The target, a small ubiquitin-related modifier from Lolium: MSGVTSGGGGGDGRMNVKVKGQDGEEVFFRVKGSTRLKKLMNAYCDHKSMRANSFVFLFDGHRINGEQTPGELEMEEGDTIAAMLPQTGG

The starting binder, a 118-residue nanobody (VHH): QVQLVQSGGGLVQAGGSLRLSCAASVRLDDDVYMGWYRQAPGKQRELVADITGEGNANYADSGKGRFTISRDNAKNTVYLQMNRLKPEDTAVYYCHAYDEASGIIIAWGQGTQVTVSS

Predicted structure:
Amino acid sequence: MSGVTSGGGGGDGRMNVKVKGQDGEEVFFRVKGSTRLKKLMNAYCDHKSMRANSFVFLFDGHRINGEQTPGELEMEEGDTIAAMLPQTGG
Amino acid sequence: QVQLVQSGGGLVQAGGSLRLSCAASVRLDDDVYMGWYRQAPGKQRELVADITGEGNANYADSGKGRFTISRDNAKNTVYLQMNRLKPEDTAVYYCHAYDEASGIIIAWGQGTQVTVSS
Repeated sequence: MSGVTSGGGGGDGRMNVKVKGQDGEEVFFRVKGSTRLKKLMNAYCDHKSMRANSFVFLFDGHRINGEQTPGELEMEEGDTIAAMLPQTGG
Repeated sequence: QVQLVQSGGGLVQAGGSLRLSCAASVRLDDDVYMGWYRQAPGKQRELVADITGEGNANYADSGKGRFTISRDNAKNTVYLQMNRLKPEDTAVYYCHAYDEASGIIIAWGQGTQVTVSS
């Protein structure tokens, strides 16, 4: 049983994870360690009124993708994912 | 934007009871769940209880058997009845609302201090 790798926190197996945009806004999510991050990424895009896949998401300095989970990335309660718009020529 | 306004809380003797209330500024859909977290000094914020749009309650072990969460959807309000309080229940209690479908916490309450003296 490996469910003990989380750092404690809530009693329902969910953890709070924040997504912080370049505008400084933090959007709080409540997800399980087994939740595929595409749910969070899609919900974030919808929240910002942007199309799916509009953002690059970073955790601990590394780009992450929607098939990964908080458990695989060893996320802990209150951790932050950075959301960044890709650079585009102007 | 949803605002959550908390009331209740304060100082109480060990063994006593408190009832916390959290009122939402607008009517919330059934798919918006509400719950309570608490944070003691030097500790992580932890879930205390939550309640689904259908009224199903879930409790963390620390308050199980002593705490009761309820929801009055007509008043957009959730209540946390805390009985047989112990000094270790001392914490700031935060109400929150989240959209279960998206997983987004759409609002936090301002926090209320509960202090249980022995």

The site spanned a target strand (V27 to R30), a helix (K39, A43, D46, H47) and a loop (G10 to R14). The binder's CDR3 lay along the strand, held by backbone hydrogen bonds, while binder L47, D50, H96 and Y98 gathered around target R30. Numbering runs sequentially along each chain, without an antibody scheme. All structures and outcomes here were computed, and none was measured in an experiment.

## Round 1: I105L

In CDR3, I105 rested against target F28 and shared a backbone hydrogen bond with it. The I105L variant was predicted to be a worse binder than the incumbent, the best design so far, which here was the starting sequence. No reliable pose emerged. Leucine is just as hydrophobic, so the loss may reflect shape or isoleucine's greater preference for strands.

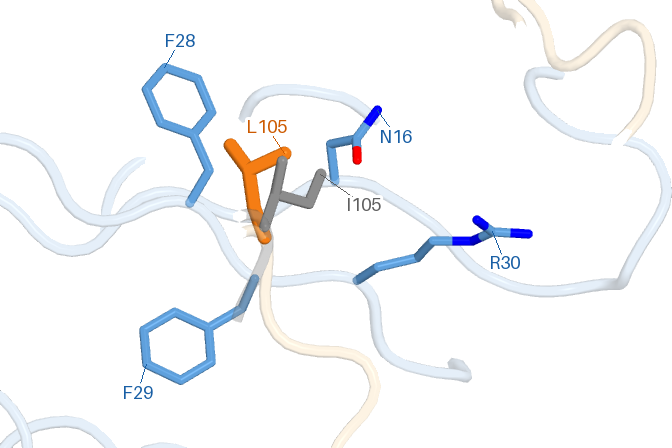
I105L laid onto the earlier design's pose, with the old side chain gray, the new one orange and target N16, F28, F29 and R30 blue. Here and below, any dashes link polar atoms that lie close in one sampled model; the description keeps to bonds found in a majority of the models.

## Round 2: D50Y

D50, in CDR2, formed a salt bridge with target R30 while sitting near the like-charged target D12. According to the structural model, D50Y decreased binding. The variant could not be placed with confidence, but a neutral tyrosine cannot keep the salt bridge, which probably mattered more than relieving the repulsion.

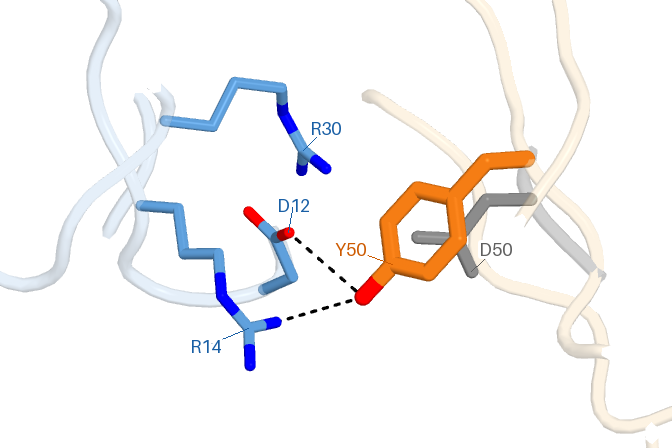
D50Y with target D12, R14 and R30.

## Round 3: Y98L + E100D

Both changes fell in CDR3, where Y98 lay against target R30 and E100 grazed target R14 and K39. The variant's predicted affinity sank below the incumbent's. Its pose was uncertain, and the effect of losing the ring could not be separated from that of shortening the acid.

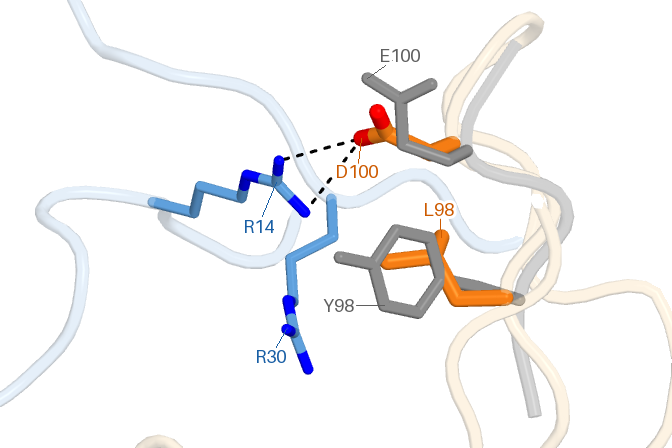
Y98L + E100D beside target R14 and R30.

## Round 4: Y98M

Flexible methionine replaced the ring of Y98, which had leaned on target R30. With Y98M, the binder was expected to hold the target more loosely. No dependable contacts were available. In this sequence background, a flat ring may have supported the arginine better than a mobile chain could.

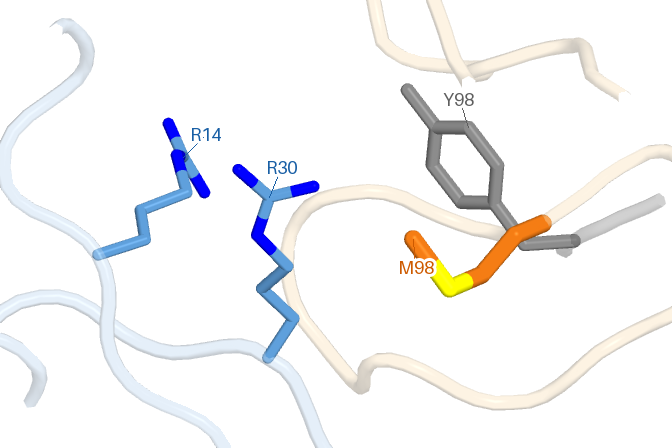
Y98M near target R14 and R30.

## Round 5: S102A + G103T + I104K

In CDR3, S102 brushed target F29, K39 and A43, and G103 paired its backbone with that of target R30. I104 nestled among target V27, F29, A43 and H47. The variant was predicted to be about as good a binder as the incumbent, which stayed in place.

A102 only skimmed target F29 and A43. T103 kept the backbone bond and added contact with target V31 and K39. K104 still lay on target V27 and F29 and now hydrogen-bonded to target H47. Lysine's hydrocarbon stem may have partly stood in for isoleucine, though gains and losses could also have cancelled.

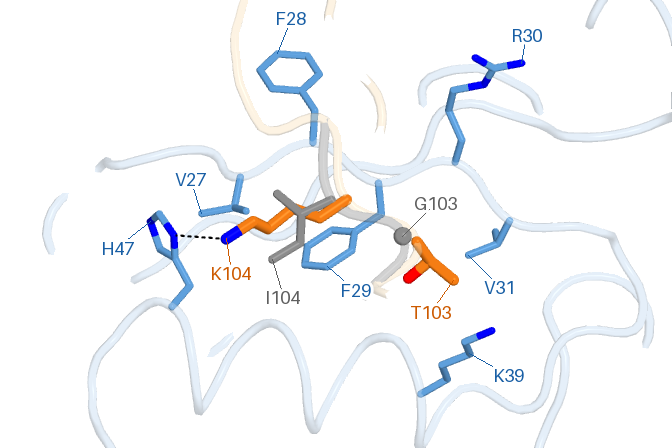
G103T + I104K with target V27 to V31, K39 and H47.

## Round 6: D50L + G103D + I105P

D50 supplied the salt bridge to target R30, while G103 and I105 made backbone bonds to target R30 and F28, respectively. In the model, the combination decreased binding and left no trustworthy pose. Leucine has no charge, and proline lacks the backbone NH used in strand pairing. Either could have hurt, as could the new aspartate.

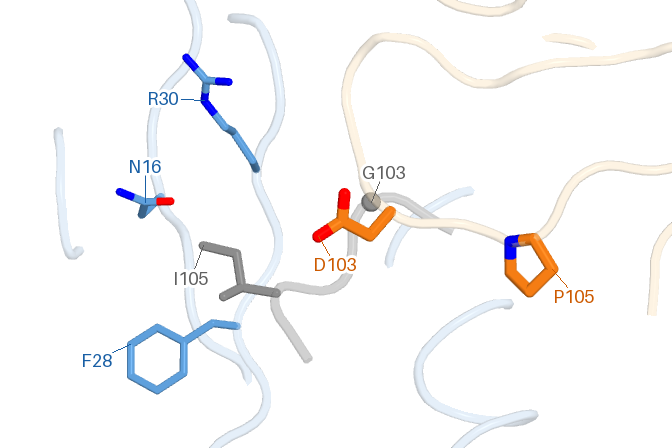
G103D + I105P with target N16, F28 and R30.

## Round 7: N58G + Y98K + G103R

N58, in CDR2, lightly touched target D12, while Y98 and G103 met target R30 through side chain and backbone, respectively. Computed affinity fell below the incumbent's. The new contacts were unresolved. Two added positive charges near target R30 could have been repelled, although no single change was isolated.

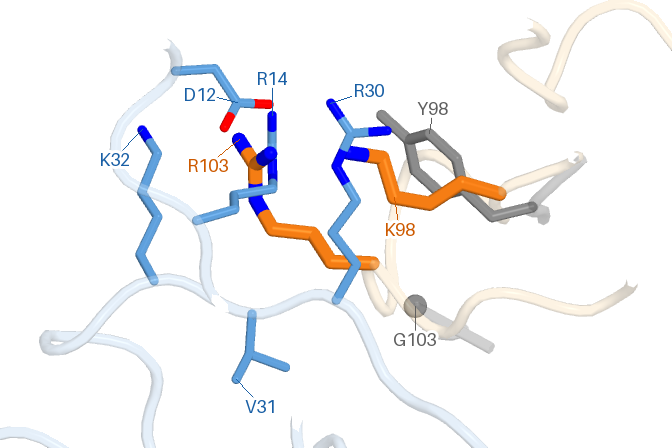
Y98K + G103R laid onto the earlier design's pose, with target D12, R14, R30, V31 and K32.

## Round 8: Y98A

This change cut Y98, a packing partner of target R30, down to a methyl group. The variant was predicted to bind more loosely. It had no convincing pose, and alanine was probably too short to reach the arginine.

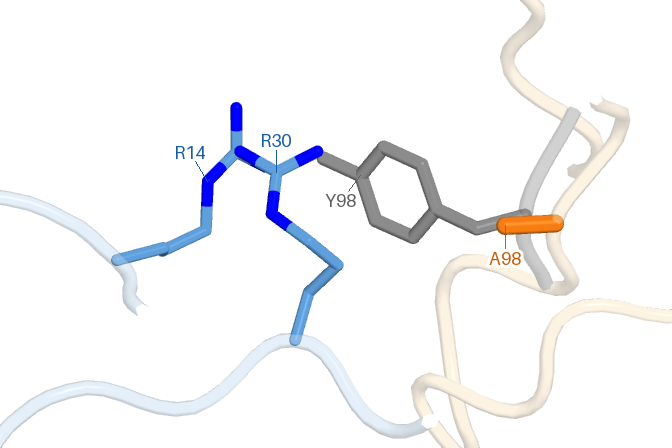
Y98A with target R14 and R30.

## Round 9: D50N

Asparagine kept the approximate shape of D50 but removed the charge that paired with target R30. D50N was modelled as a worse binder than the incumbent, with no secure placement on the target. That so small a change hurt suggested that the charge itself mattered, consistent with the tyrosine and leucine variants.

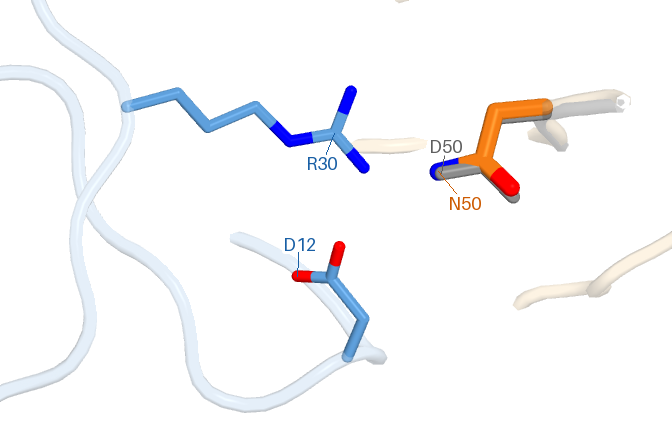
D50N laid onto the earlier design's pose, near target D12 and R30.

## Round 10: N56D + Y98L + S102R

N56, in CDR2, had no lasting contact with the target. Y98 lay on target R30, and S102 grazed target F29, K39 and A43. According to the structural model, the three changes greatly increased binding, and the variant became the incumbent.

The pose shifted. R102 formed a salt bridge with target D46, packed against it and target A43, and hydrogen-bonded to the latter's backbone. L98 still met target R30, while D56 made no steady contact. Elsewhere, binder R45 settled against target F28, binder A101 gained a backbone hydrogen bond with target K39, and binder H96 lost its hydrogen bond to target R30.

The new charge pair on the helix was a plausible source of the gain, though this round did not isolate it. Y98L had also been part of the losing pair in round 3, so its value on its own remained unclear.

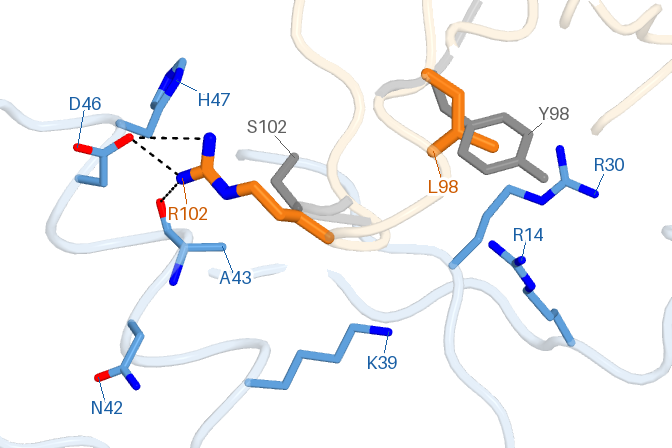
Y98L + S102R with target R14, R30, K39, A43, D46 and H47.

## Round 11: Y33W

Y33, in CDR1, made no consistent contact with the target. With Y33W, predicted affinity rose above the incumbent's, and the change was kept. W33 packed against target R14. The larger ring probably bridged a gap to the loop, offering the kind of flat surface that suits arginine.

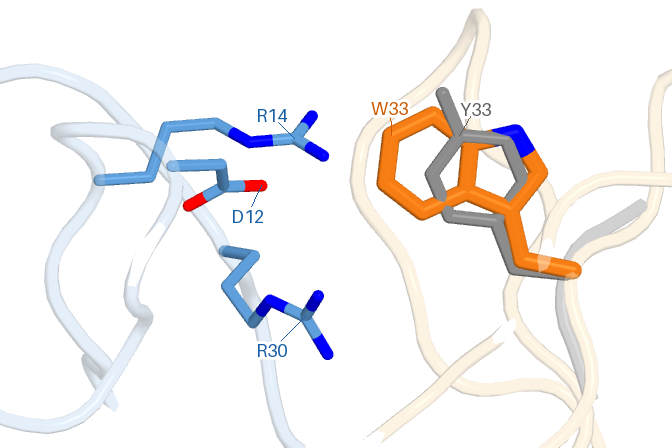
Y33W with target D12, R14 and R30.

## Round 12: E100D + A101D

In the incumbent's CDR3, E100 formed a salt bridge with target R14, and A101 had a backbone hydrogen bond with target K39. The variant was predicted to bind more tightly, and both changes were carried forward.

D100 kept the salt bridge, although it lay near the like-charged target D12, and D101 kept the backbone bond. Binder R102 lost its hydrogen bond to target A43. These contacts did not explain the gain. Extra negative charge near target K39 may have helped, but neither change was tested alone.

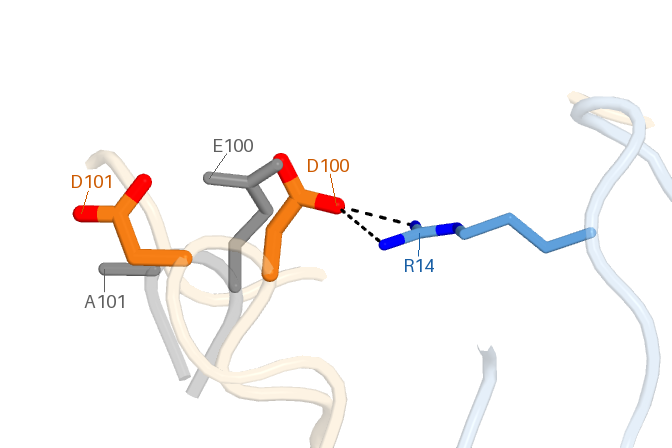
E100D + A101D with target R14.

## Round 13: R102T

R102 lay against target A43 and paired with target D46. R102T was predicted to be a worse binder than the incumbent. Threonine preserved the contact with target A43 but lost the salt bridge, and a new hydrogen bond from binder Y37 to target R30 apparently did not compensate. This single change supported the idea that a long, positive side chain suited position 102.

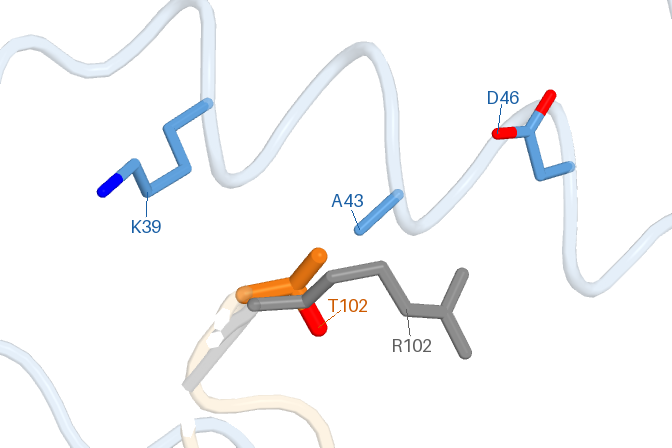
R102T with target K39, A43 and D46.

## Round 14: H96W + I104F

H96, in CDR3, now only brushed target R30, while I104 sat between strand and helix against target V27, F29, A43 and H47. In the model, the pair sharply decreased binding, and no credible pose remained. One or both larger rings may have crowded the interface.

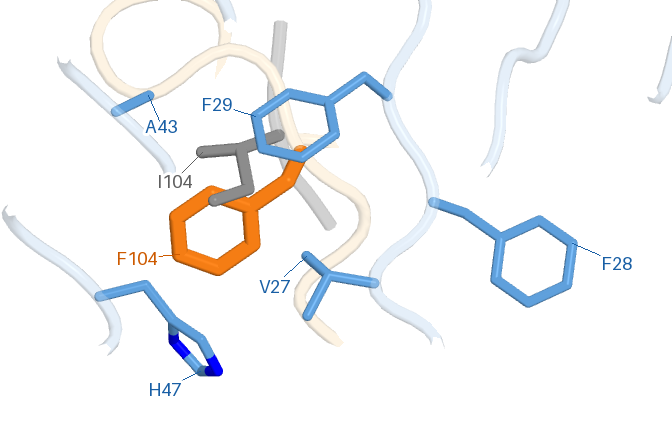
I104F among target V27, F28, F29, A43 and H47.

## Round 15: D101N + G103R

D101 and G103 made backbone hydrogen bonds with target K39 and R30, respectively. The variant's computed affinity sank far below the incumbent's. Its placement was uncertain. Removing an acid and adding a base beside two positive target residues was probably unfavorable, and arginine's bulk may also have disturbed the backbone pairing.

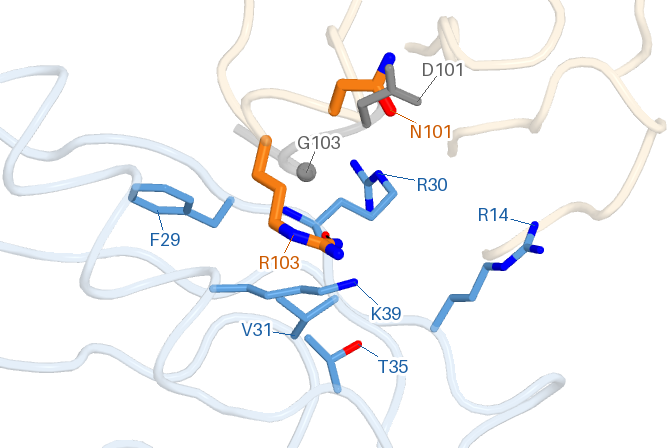
D101N + G103R with target R14, F29, R30, V31, T35 and K39.

## Round 16: L98W + G103W + I104F

L98 packed against target R30, G103 bonded to that residue's backbone, and I104 occupied the patch around target V27 and F29. The variant was expected to bind far more loosely. No firm pose was found. Three large aromatic groups plausibly kept CDR3 from lying along the strand, though their separate effects were unknown.

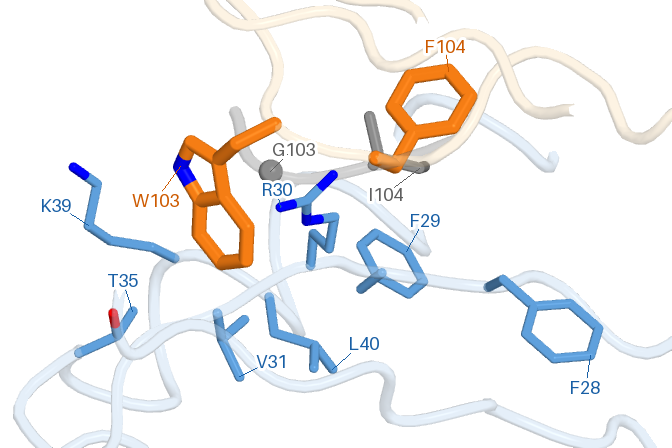
G103W + I104F with target F28 to V31, T35, K39 and L40.

## Round 17: H96Q

Glutamine replaced H96, which had only a glancing contact with target R30. H96Q was predicted to be a far worse binder than the incumbent and could not be reliably positioned. So light a contact did not account for so large a loss. The histidine may have helped to organize neighboring binder side chains or the base of CDR3.

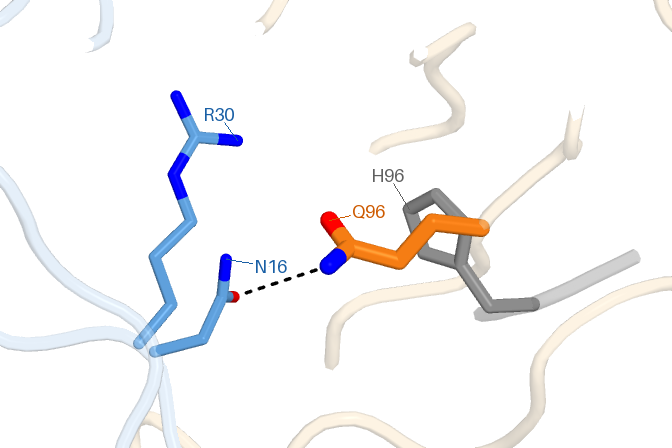
H96Q with target N16 and R30.

## Round 18: G103W

G103 met target R30 backbone to backbone. According to the structural model, G103W alone greatly decreased binding, leaving no dependable pose. Threonine had been accommodated here alongside other changes in round 5, so glycine did not appear strictly required. Tryptophan was more likely too large to let the backbones pair.

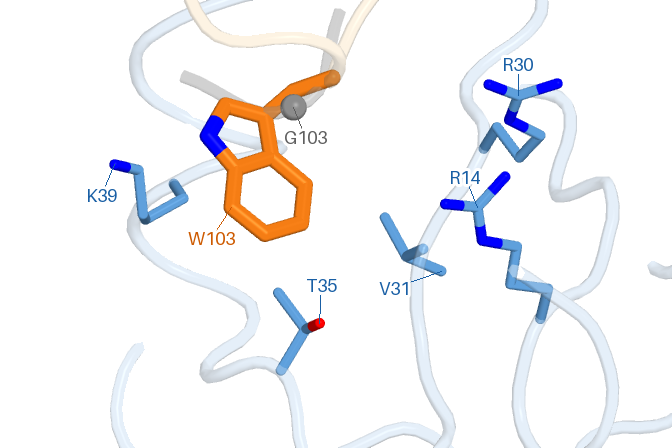
G103W with target R14, R30, V31, T35 and K39.

## The final design

The best design overall came from round 12: QVQLVQSGGGLVQAGGSLRLSCAASVRLDDDVWMGWYRQAPGKQRELVADITGEGDANYADSGKGRFTISRDNAKNTVYLQMNRLKPEDTAVYYCHALDDDRGIIIAWGQGTQVTVSS

It carried Y33W + N56D + Y98L + E100D + A101D + S102R and was predicted to bind far better than the start, with a confidently modelled interface. In this final structure, binder W33 lay against target D12, whereas in round 11 it had met target R14. The binder's framework also took part: Y37, R45 and W108 surrounded target F28, Y37 hydrogen-bonded to target N16, Q44 touched target G78, and L47 met target G10 and R30.

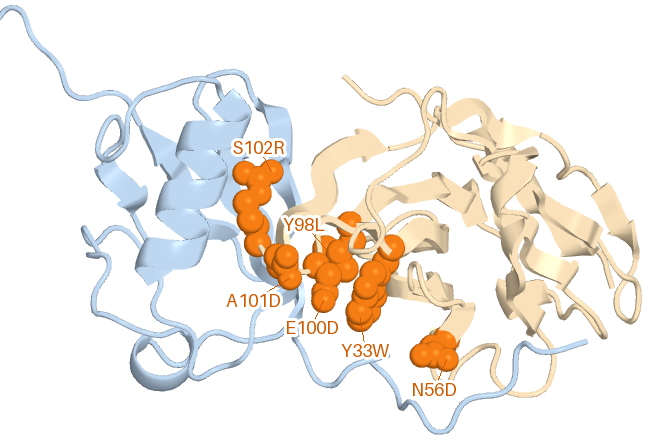
The whole final complex, with the target pale blue, the binder pale orange and the side chains that differ from the start as orange spheres.

## What this target wants

The predictions favored a CDR3 that paired with the target strand, through backbone bonds from binder positions 103 and 105 to target R30 and F28. Glycine at 103 and isoleucines at 104 and 105 suited this arrangement, with 104 tucked between strand and helix. Threonine at 103 and lysine at 104 were tolerated in one combination.

Around that core, they favored complementary charges: aspartate at binder 50 for target R30, an acid at 100 for target R14, and arginine at 102 for target D46. They also favored tryptophan at 33 against the target loop and histidine at 96. The best design had leucine at 98 against target R30 and aspartate at 101 near target K39, though neither was tested alone.

The predictions argued against neutralizing binder 50 or 102, replacing H96, and placing a bulky residue at 103. In the starting background, methionine or alanine at 98 and even leucine at 105 were disfavored. Phenylalanine at 104 and added positive charge near target R30 also looked risky, although both appeared only in combinations.